# Mutating a nanobody against a DUF434 protein

The target is a DUF434 domain-containing protein from the archaeal class Thermococci, and the sequence used may be just one domain of it.

Target: MLIDAYRDLKYLLNRGYRKKYALEFVANHYRLTKGERYLLARCAFSDEWIDEVRRKLLRPEELGGRVLGIDGFNVLITLESLLEGRAILCEDGLVRDLKYQGRYRLNEGTERLIGDLARALAGLGVEKAVFFYGSAVPKSGEVKGLTEKALLREGVNSEVRLVKSPDFELKAFETVATADIGIISKVPHVFDLAAYVGRLAGWEAGDLFELLEKT

Starting binder, a 124-residue nanobody: QVQLVESGGSLVQPGGSLRLSCAASGRTGFIFTMGWFRQAPGKEREFVAAISWSDGSTNYADSAKGRFTLSRDNTKNTVYLQMNSLKPDDTAVYYCAAQIGAFDSSDLEDYSYWGQGTQVTVSS

Here is the predicted structure of the unmutated complex.
């Protein structure tokens, strides 16, 4: 059962086993589907990691005067998933999508989502918003332009960059909007921008344990 | 938790048509794909068709192409399998299934939720 797999995985993670190997062992034992493995990979964490993220997460009222580095496509795909009712609140307190190997694709709703992001950033009072979009993503230049336009309209002090590696650039920031574990581990402060924007729009993430208890 | 309930299975003549439904209830927001599988007596469960819940794109097994049409009604959380030109070889229990996440829609091992099945019998 998926809930039993979660419990075994959680036990192993809290004993210091590496997630890659612990998850493989547990998933094979319980014959989890690829979707169920991915759910656990994305959303289940050791208590130590959960405590670390809790200490790094900022509340909206703490963003005033800060420079915010934004993992552009990571935030957009999560916000899109919130709109679709397909995002999940993970154990570490961050909202994530469940799109396996998915990358963001420019679509009819992109401009609206970017507008929602820009309005939320204006309301947060950040000193500066710096967006990083991966240059290899198709039509990333178009997304950059839409983002610049929306930020200008809302009066947000900003910079929008196409870069080879958003991860590399973001690790130099003190405060970052991302759900990417590799980035979160390297920075002192994190803000869940997608979740905040989703809350303002009335879009809420699903609960992990409701999925785990599928029977 | 998600529950899938099939309906519409019946006895039909060769060459006839039948429409199956699968209604999803519960926490359906996490479903990315709905699929139909079938199992004839003494055979392995096999893929028939699948539809993406988000954009409506479809995938059909070769045995279904040109004869079966899968559609959805997101307002009712329901998918429909229209089966035309039915053959005796289509006789099977038809199962509705759903995936968490967007994975290979034809691989039964990638489906987390299953219905109880509905019997389709094609005979003269």
């Amino acid at each position: 059962m998926l809930i039993d797999a979660y419990r075994d995985l959680k036990y192993l993670l809290n004993r210091g086993y590496r997630k890659k190997y612990a998850l493989e062992f547990v998933a094979n034992h319980y014959r989890l589907t690829k979707g169920e493995r991915y759910l656990l990979a994305r959303c289940a964490f050791s208590d130590e990691w959960i405590d670390e993220v809790r200490r790094k997460l900022l509340r909206p009222e703490e963003l005033g005067g800060r420079v915010l580095g934004i993992d552009g496509f990571n935030v957009l795909i999560t916000l899109e998933s919130l709109l679709e009712g397909r995002a999940i609140l993970c154990e570490d307190g961050l909202v994530r999508d469940l799109k396996y190997q998915g990358r963001y694709r420019l679509n009819e709703g992109t401009e609206r989502l970017i507008g929602d992001l820009a309005r939320a950033l204006a309301g947060l009072g950040v000193e500066k918003a710096v967006f990083f979009y991966g240059s290899a993503v198709p039509k990333s230049g178009e997304v950059k332009g839409l983002t610049e336009k929306a930020l200008l309209r809302e009066g947000v002090n900003s910079e929008v960059r196409l870069v080879k590696s958003p991860d590399f650039e973001l690790k130099a920031f003190e405060t970052v909007a991302t759900a990417d574990i590799g980035i979160i581990s390297k920075v002192p402060h994190v803000f869940d921008l997608a979740a905040y924007v989703g809350r303002l729009a009335g879009w809420e993430a699903g609960d992990l344990f409701e999925l785990l208890e599928k029977t | 938790q998600v529950q899938l309930v099939e309906s519409g299975g019946s006895l039909v003549q060769p060459g006839g048509s039948l429409r199956l439904s699968c209604a999803a209830s519960g926490r359906t927001g996490f479903i990315f794909t709905m699929g139909w599988f079938r199992q004839a007596p003494g055979k392995e469960r096999e893929f028939v068709a699948a539809i993406s819940w988000s954009d409506g794109s479809t995938n059909y097994a070769d045995s279904a192409k040109g004869r079966f049409t899968l559609s959805r009604d997101n307002t009712k959380n329901t998918v429909y399998l229209q089966m035309n030109s039915l053959k005796p070889d289509d006789t099977a229990v038809y199962y509705c299934a759903a995936q968490i996440g967007a994975f290979d829609s034809s691989d039964l091992e990638d489906y987390s939720y299953w219905g109880q099945g509905t019997q389709v019998t094609v005979s003269s």

The target site combines a polar stretch (Thr33 to Glu36), loops carrying Arg86 and Lys99, hydrophobic Leu39, Ile88, Leu98 and Leu211, and charged Glu210 and Lys214. The binder engages it mainly through its CDR1 and CDR3 loops. Numbering is sequential along each chain, following no antibody scheme.

Every structure and outcome here is a computed prediction, not a laboratory measurement. Each variant is compared with the parent sequence, the best design up to that point.

## F30T

Q: What does F30T do to the binder's predicted affinity?

A: It lowers it. In CDR1, Phe30 rests against target Ile88, Leu98, Gly206 and Leu211. With threonine, the binder cannot be placed reliably, perhaps because a hydroxyl suits this greasy patch poorly. The mutation is dropped.

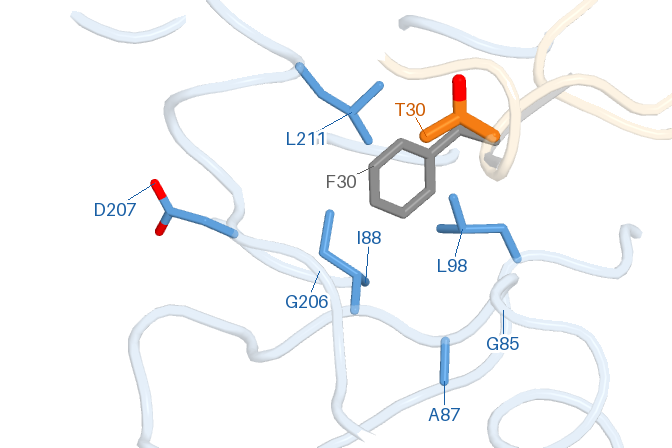
F30T overlaid on the parent's pose near Ile88, Leu98 and Leu211, with the old side chain gray, the new orange and target residues blue. Only one of the repeated predictions is pictured each time, with dashes for its possible hydrogen bonds; the text counts only contacts that most of the models share.

## S106P

Q: Is it true that the S106P variant binds more poorly than the parent sequence?

A: No, predicted binding is comparable. Neither residue makes lasting target contact from this CDR3 position. Elsewhere, binder Asp110 gains a hydrogen bond to target Lys34's backbone, while binder Gln1 loses its backbone bond to target Glu210. Ser106 stays.

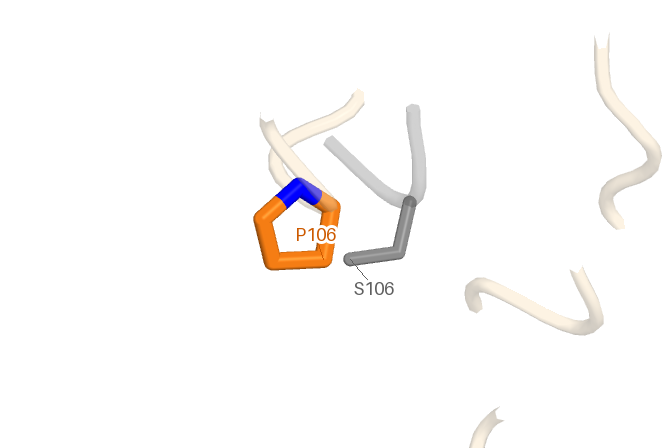
S106P, with no target residue near enough to show.

## F32R, S54R and D110E

Q: Does combining F32R, S54R and D110E enhance binding?

A: No, it reduces predicted binding. In the parent, Phe32 (CDR1) lies against target Arg86, Leu98 and Lys99, Ser54 (CDR2) grazes Arg86, and Asp110 (CDR3) forms a salt bridge with Lys34. The variant has no dependable pose and is discarded. Its new arginines may be repelled by this positive surface, but no mutation can be singled out.

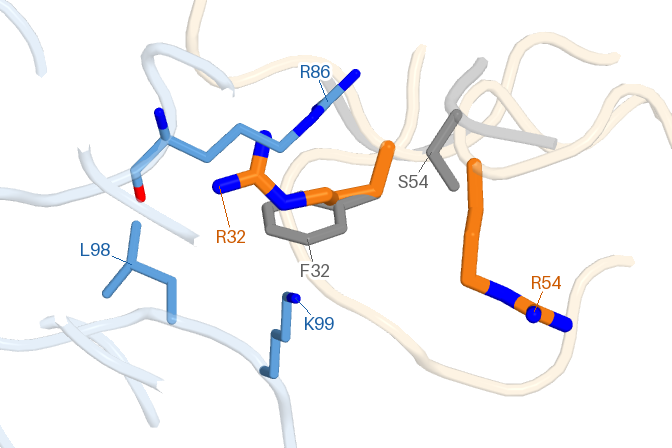
F32R and S54R overlaid on the parent's pose, beside target Arg86, Leu98 and Lys99.

## S112A

Q: How does S112A affect affinity?

A: Predicted affinity falls. Ser112 in CDR3 hydrogen-bonds to target Thr33 and Glu36 and has a backbone bond with Lys214. Alanine leaves the pose uncertain, plausibly because it removes the bonding hydroxyl. Serine is retained.

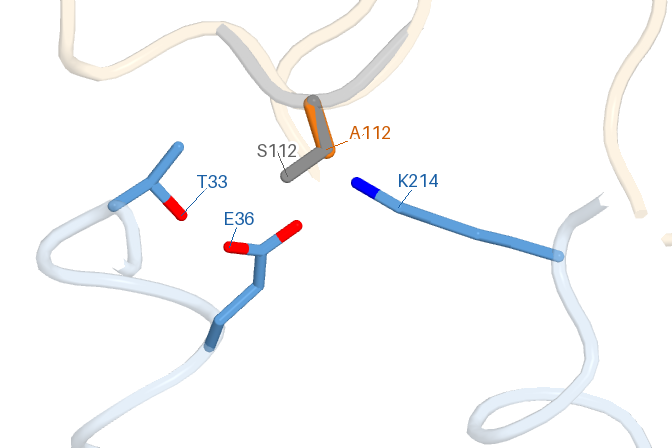
S112A superimposed on the parent's pose, with target Thr33, Glu36 and Lys214.

## F30I

Q: Does the F30I variant bind more weakly than the parent sequence?

A: No, modelled binding is similar. Isoleucine keeps phenylalanine's contacts with target Ile88, Leu98 and Leu211, though not Gly206, and binder Arg27 now meets Leu211. An aromatic ring therefore seems dispensable here. The parent is unchanged.

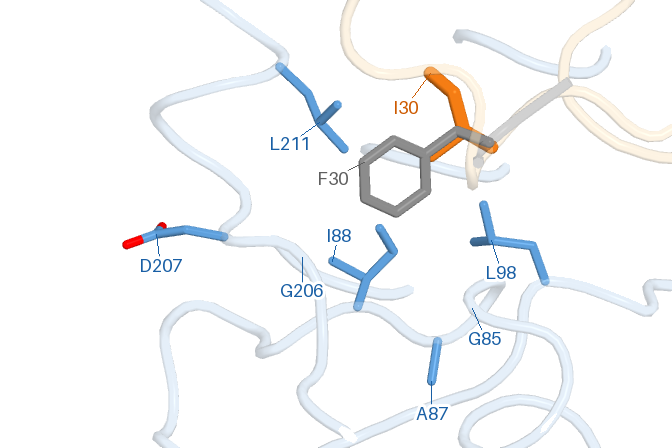
F30I among target Ile88, Leu98, Gly206 and Leu211.

## F32E

Q: Does F32E strengthen binding?

A: No, it weakens predicted binding, and no clear pose emerges. Although target Arg86 and Lys99 are positive, glutamate probably cannot replace a ring lying against their long side chains and Leu98. It is not kept.

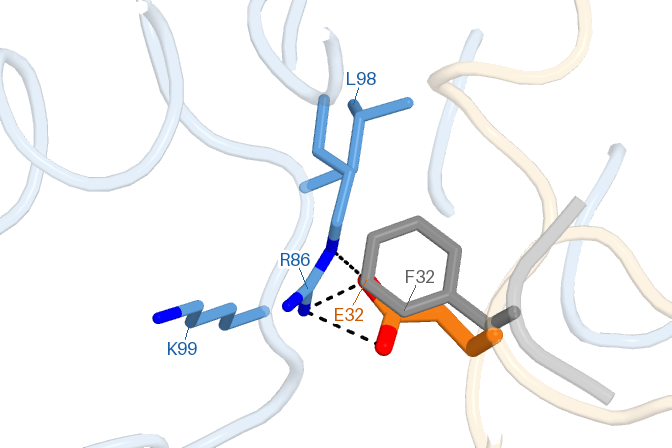
F32E beside target Arg86, Leu98 and Lys99.

## G101F, A102Y and Y111H

Q: What do G101F, A102Y and Y111H together do to affinity?

A: They are predicted to lower it. The original CDR3 residues only brush target Leu98, Tyr100 and Thr33, respectively, and the variant's placement is unreliable. Added bulk might crowd or reshape the loop, but these faint contacts do not settle the cause. All are dropped.

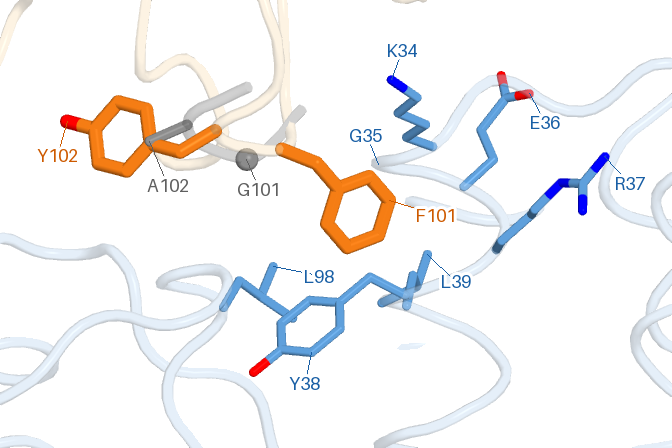
G101F and A102Y overlaid on the parent's pose, near target Lys34 to Leu39 and Leu98.

## R27K

Q: A colleague expects R27K to weaken binding. Does the prediction agree?

A: No, computed binding is comparable. Lysine preserves this CDR1 position's salt bridge with target Glu210 and also leans against it, suggesting that either positive residue serves. Arg27 stays.

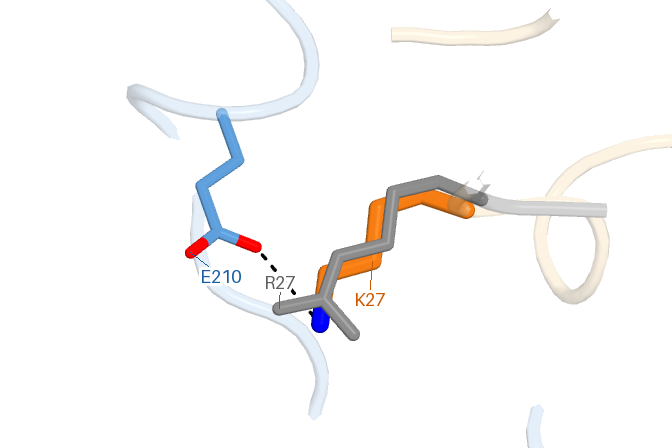
R27K next to target Glu210.

## F32S

Q: Does the F32S variant enhance binding?

A: No, it reduces modelled binding and is set aside. Its pose is uncertain, but serine is probably too small to cover target Arg86, Leu98 and Lys99 as phenylalanine does.

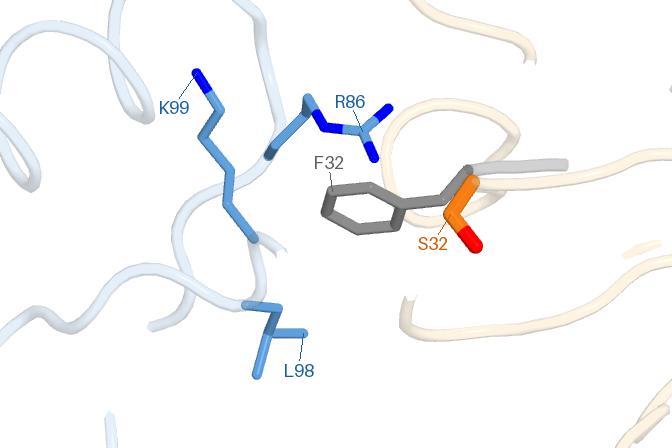
F32S with target Arg86, Leu98 and Lys99.

## F30Y

Q: What happens to affinity with F30Y?

A: Predicted affinity drops, so the parent stands. No trustworthy pose results. Tyrosine adds only a hydroxyl, which may be hard to accommodate where phenylalanine meets target Ile88, Leu98 and Leu211.

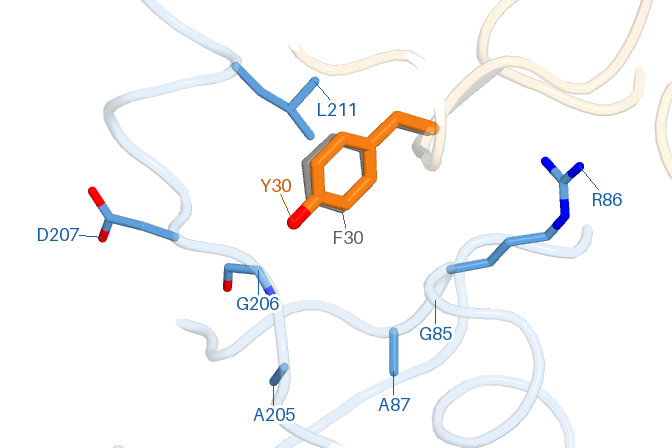
F30Y superimposed on the parent's pose, near target Gly85, Arg86, Gly206 and Leu211.

## F30G

Q: Is it true that the F30G variant binds more poorly than the parent sequence?

A: No, it is predicted to bind far more strongly. Gly30 gives up the ring's hydrophobic contacts and forms a backbone-to-backbone hydrogen bond with target Arg86. Glycine's flexibility may let CDR1 settle in a way that side chains hinder.

Elsewhere, binder Ile100 gains contact with target Leu39, binder Tyr113 hydrogen-bonds to Leu211's backbone, and binder Gln1 trades its Glu210 bond for contact with Glu213. This variant becomes the parent sequence.

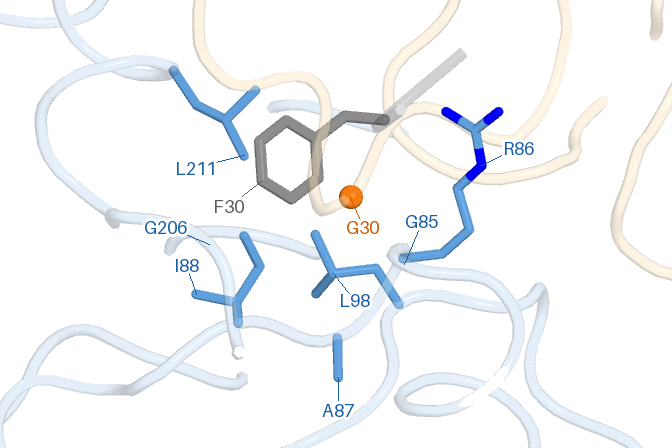
F30G near target Arg86, Ile88, Leu98 and Leu211.

## G30M, S54G and S112I

Q: Do G30M, S54G and S112I together improve binding?

A: No, they greatly reduce predicted binding. In the parent, Gly30 bonds to target Arg86, Ser54 touches Lys99, and Ser112 hydrogen-bonds to Glu36. The variant cannot be positioned with confidence and is discarded. Losing flexibility at 30 and the hydroxyl at 112 could both contribute.

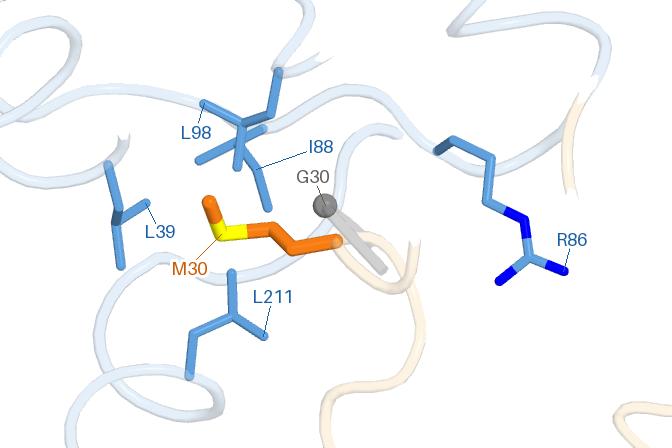
G30M overlaid on the parent's pose, among target Leu39, Arg86, Ile88, Leu98 and Leu211.

## I100L, D110N and S112A

Q: What do the CDR3 mutations I100L, D110N and S112A do to affinity?

A: They lower computed affinity. Leu100 keeps isoleucine's contacts with target Gly35 and Leu39 and adds Glu36, Leu98 and Leu211. However, neutral Asn110 loses the salt bridge to target Lys34, and Ala112 loses the hydrogen bond to Glu36, though it gains a backbone bond with Lys214.

Binder Gln3 also reaches target Thr215 and binder Arg27 pairs with Glu210, while binder Tyr113 stops packing against Leu211. The polar losses may outweigh the gains, and the set is dropped.

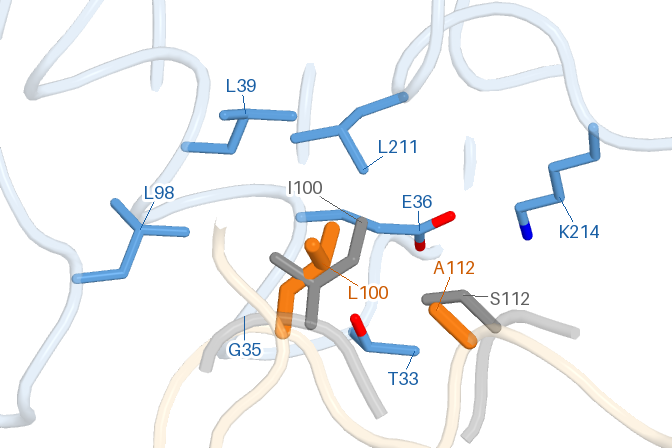
I100L and S112A with target Gly35, Glu36, Leu39, Leu98 and Lys214.

## E109Q

Q: Does the E109Q variant bind less well than the parent sequence?

A: No, predicted binding holds steady. Either CDR3 residue merely skims target Thr33, so the charge appears to matter little. Glu109 remains.

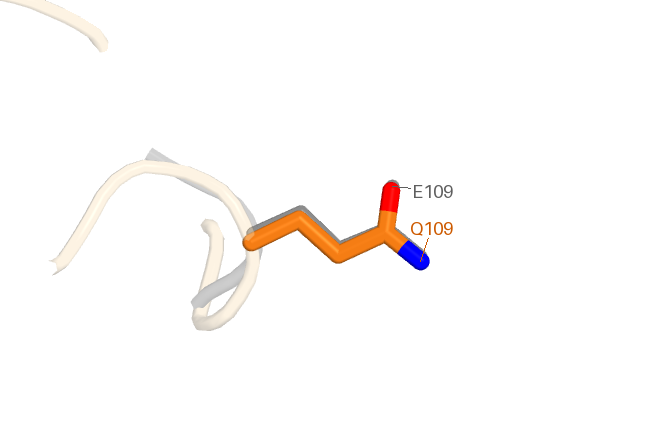
E109Q, with no target residue close enough to appear.

## I100G

Q: Does I100G enhance binding?

A: No, predicted binding falls sharply. Binder Ile100 sits against target Gly35 and Leu39, whereas the glycine variant finds no reliable pose. Removing the side chain probably leaves a hydrophobic gap and may loosen CDR3. The mutation is rejected.

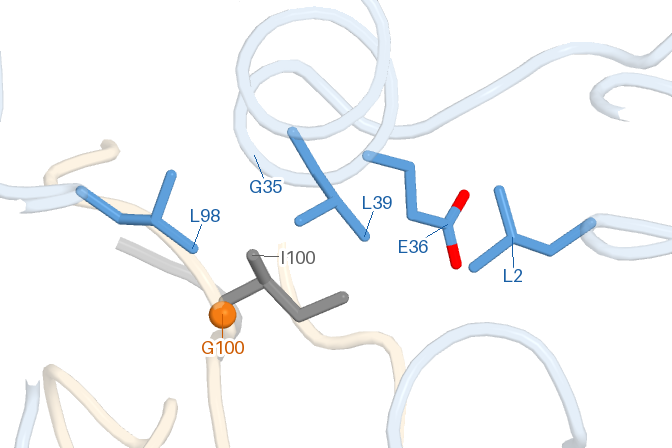
I100G superimposed on the parent's pose, near target Gly35, Glu36, Leu39 and Leu98.

## F32Y

Q: What does F32Y do to affinity?

A: It raises predicted affinity. Tyr32 preserves the ring's contacts with target Arg86, Leu98 and Lys99, and adds hydrogen bonds to Ser81 and the backbones of Arg86 and Leu98. Unlike serine or glutamate, it supplies a polar group without sacrificing the ring, which likely explains the gain. F32Y joins F30G in the parent sequence.

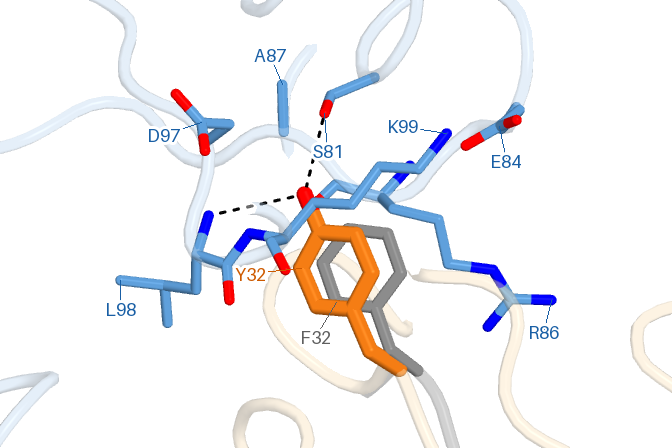
F32Y among target Ser81, Arg86, Leu98 and Lys99.

## R27Y, Y32E and S112T

Q: A colleague expects R27Y, Y32E and S112T together to weaken binding. Does the prediction agree?

A: Yes, modelled binding is far weaker. Tyr27 loses arginine's salt bridge, made in this parent with target Glu204, and hydrogen-bonds to the backbones of Gly85 and Ala87 instead of Ala205 and Glu210. Glu32 forms a salt bridge with target Arg86 but forfeits tyrosine's packing and hydrogen bonds. Thr112 keeps the bond to target Glu36.

The earlier F32E result makes the lost ring a likely contributor, although its share is unknown. None of these mutations is kept.

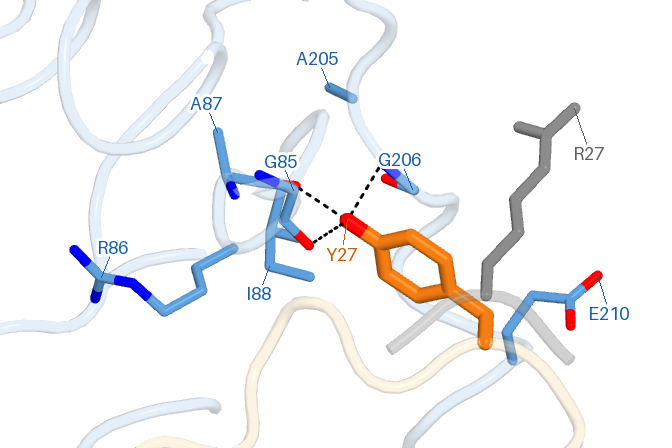
R27Y near target Gly85, Ala87, Ile88, Gly206 and Glu210.

## G29Y, S54Q and I100L

Q: Does combining G29Y, S54Q and I100L enhance binding?

A: Yes, it enhances predicted binding. Where Gly29 in CDR1 only grazes the surface, Tyr29 nestles against target Gly85, Arg86, Ala205, Gly206 and Leu211. Ser54 scarcely reaches target Lys99, but the longer Gln54 lies against Lys99 and Tyr100 and hydrogen-bonds to the latter's backbone. Binder Leu100 keeps target Gly35 and exchanges Leu39 for Glu36 and Leu98.

Binder Thr28 and Asp110 gain hydrogen bonds to target Arg86 and the Lys34 backbone, respectively, while binder Arg27 loses its Ala205 and Glu210 contacts. Fuller coverage of the surface may explain the gain, but no mutation can be credited alone. All three are carried forward.

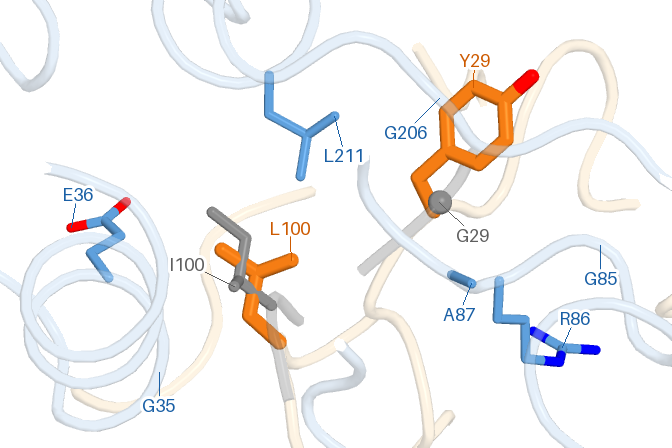
G29Y and I100L with target Gly35, Glu36, Gly85, Arg86, Gly206 and Leu211.

## G29Y, F30G, F32Y, S54Q and I100L combined

The best design overall carries these five mutations. It has a confidently modelled interface and is predicted to bind far more strongly than the starting nanobody.

Final sequence: QVQLVESGGSLVQPGGSLRLSCAASGRTYGIYTMGWFRQAPGKEREFVAAISWQDGSTNYADSAKGRFTLSRDNTKNTVYLQMNSLKPDDTAVYYCAAQLGAFDSSDLEDYSYWGQGTQVTVSS

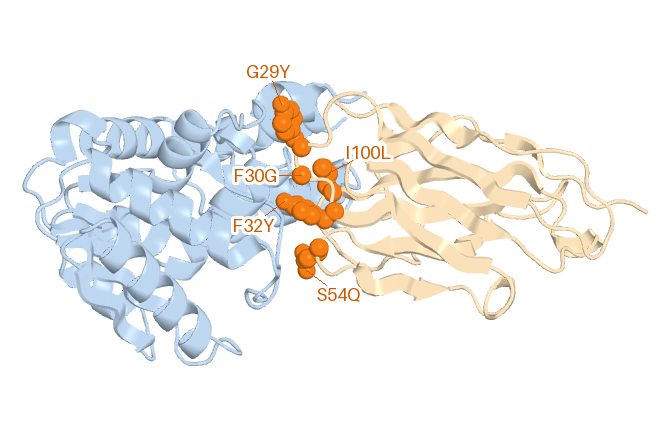
The whole final complex, with the target pale blue, the binder pale orange and side chains that differ from the start as orange spheres.

## What this target wants from a binder

The predictions favor a CDR1 fitted closely around target Arg86. That means glycine at binder position 30, bonding through its backbone, and tyrosine at 32, with a ring for target Arg86, Leu98 and Lys99 and a hydroxyl for Ser81. Binder Tyr29 and Gln54 extend the contact surface, though they are supported only as a set with Leu100.

In CDR3, the predictions favor a branched hydrophobic residue at 100 against target Gly35 and a small hydroxyl side chain at 112 for Glu36. Binder Asp110 pairs with target Lys34, and binder Phe103 covers Lys34, Gly35 and Tyr38, but neither is tested alone.

They argue against threonine or tyrosine at 30, losing the ring at 32, glycine at 100 and alanine at 112. The mutations tried at peripheral positions 106 and 109 make little predicted difference.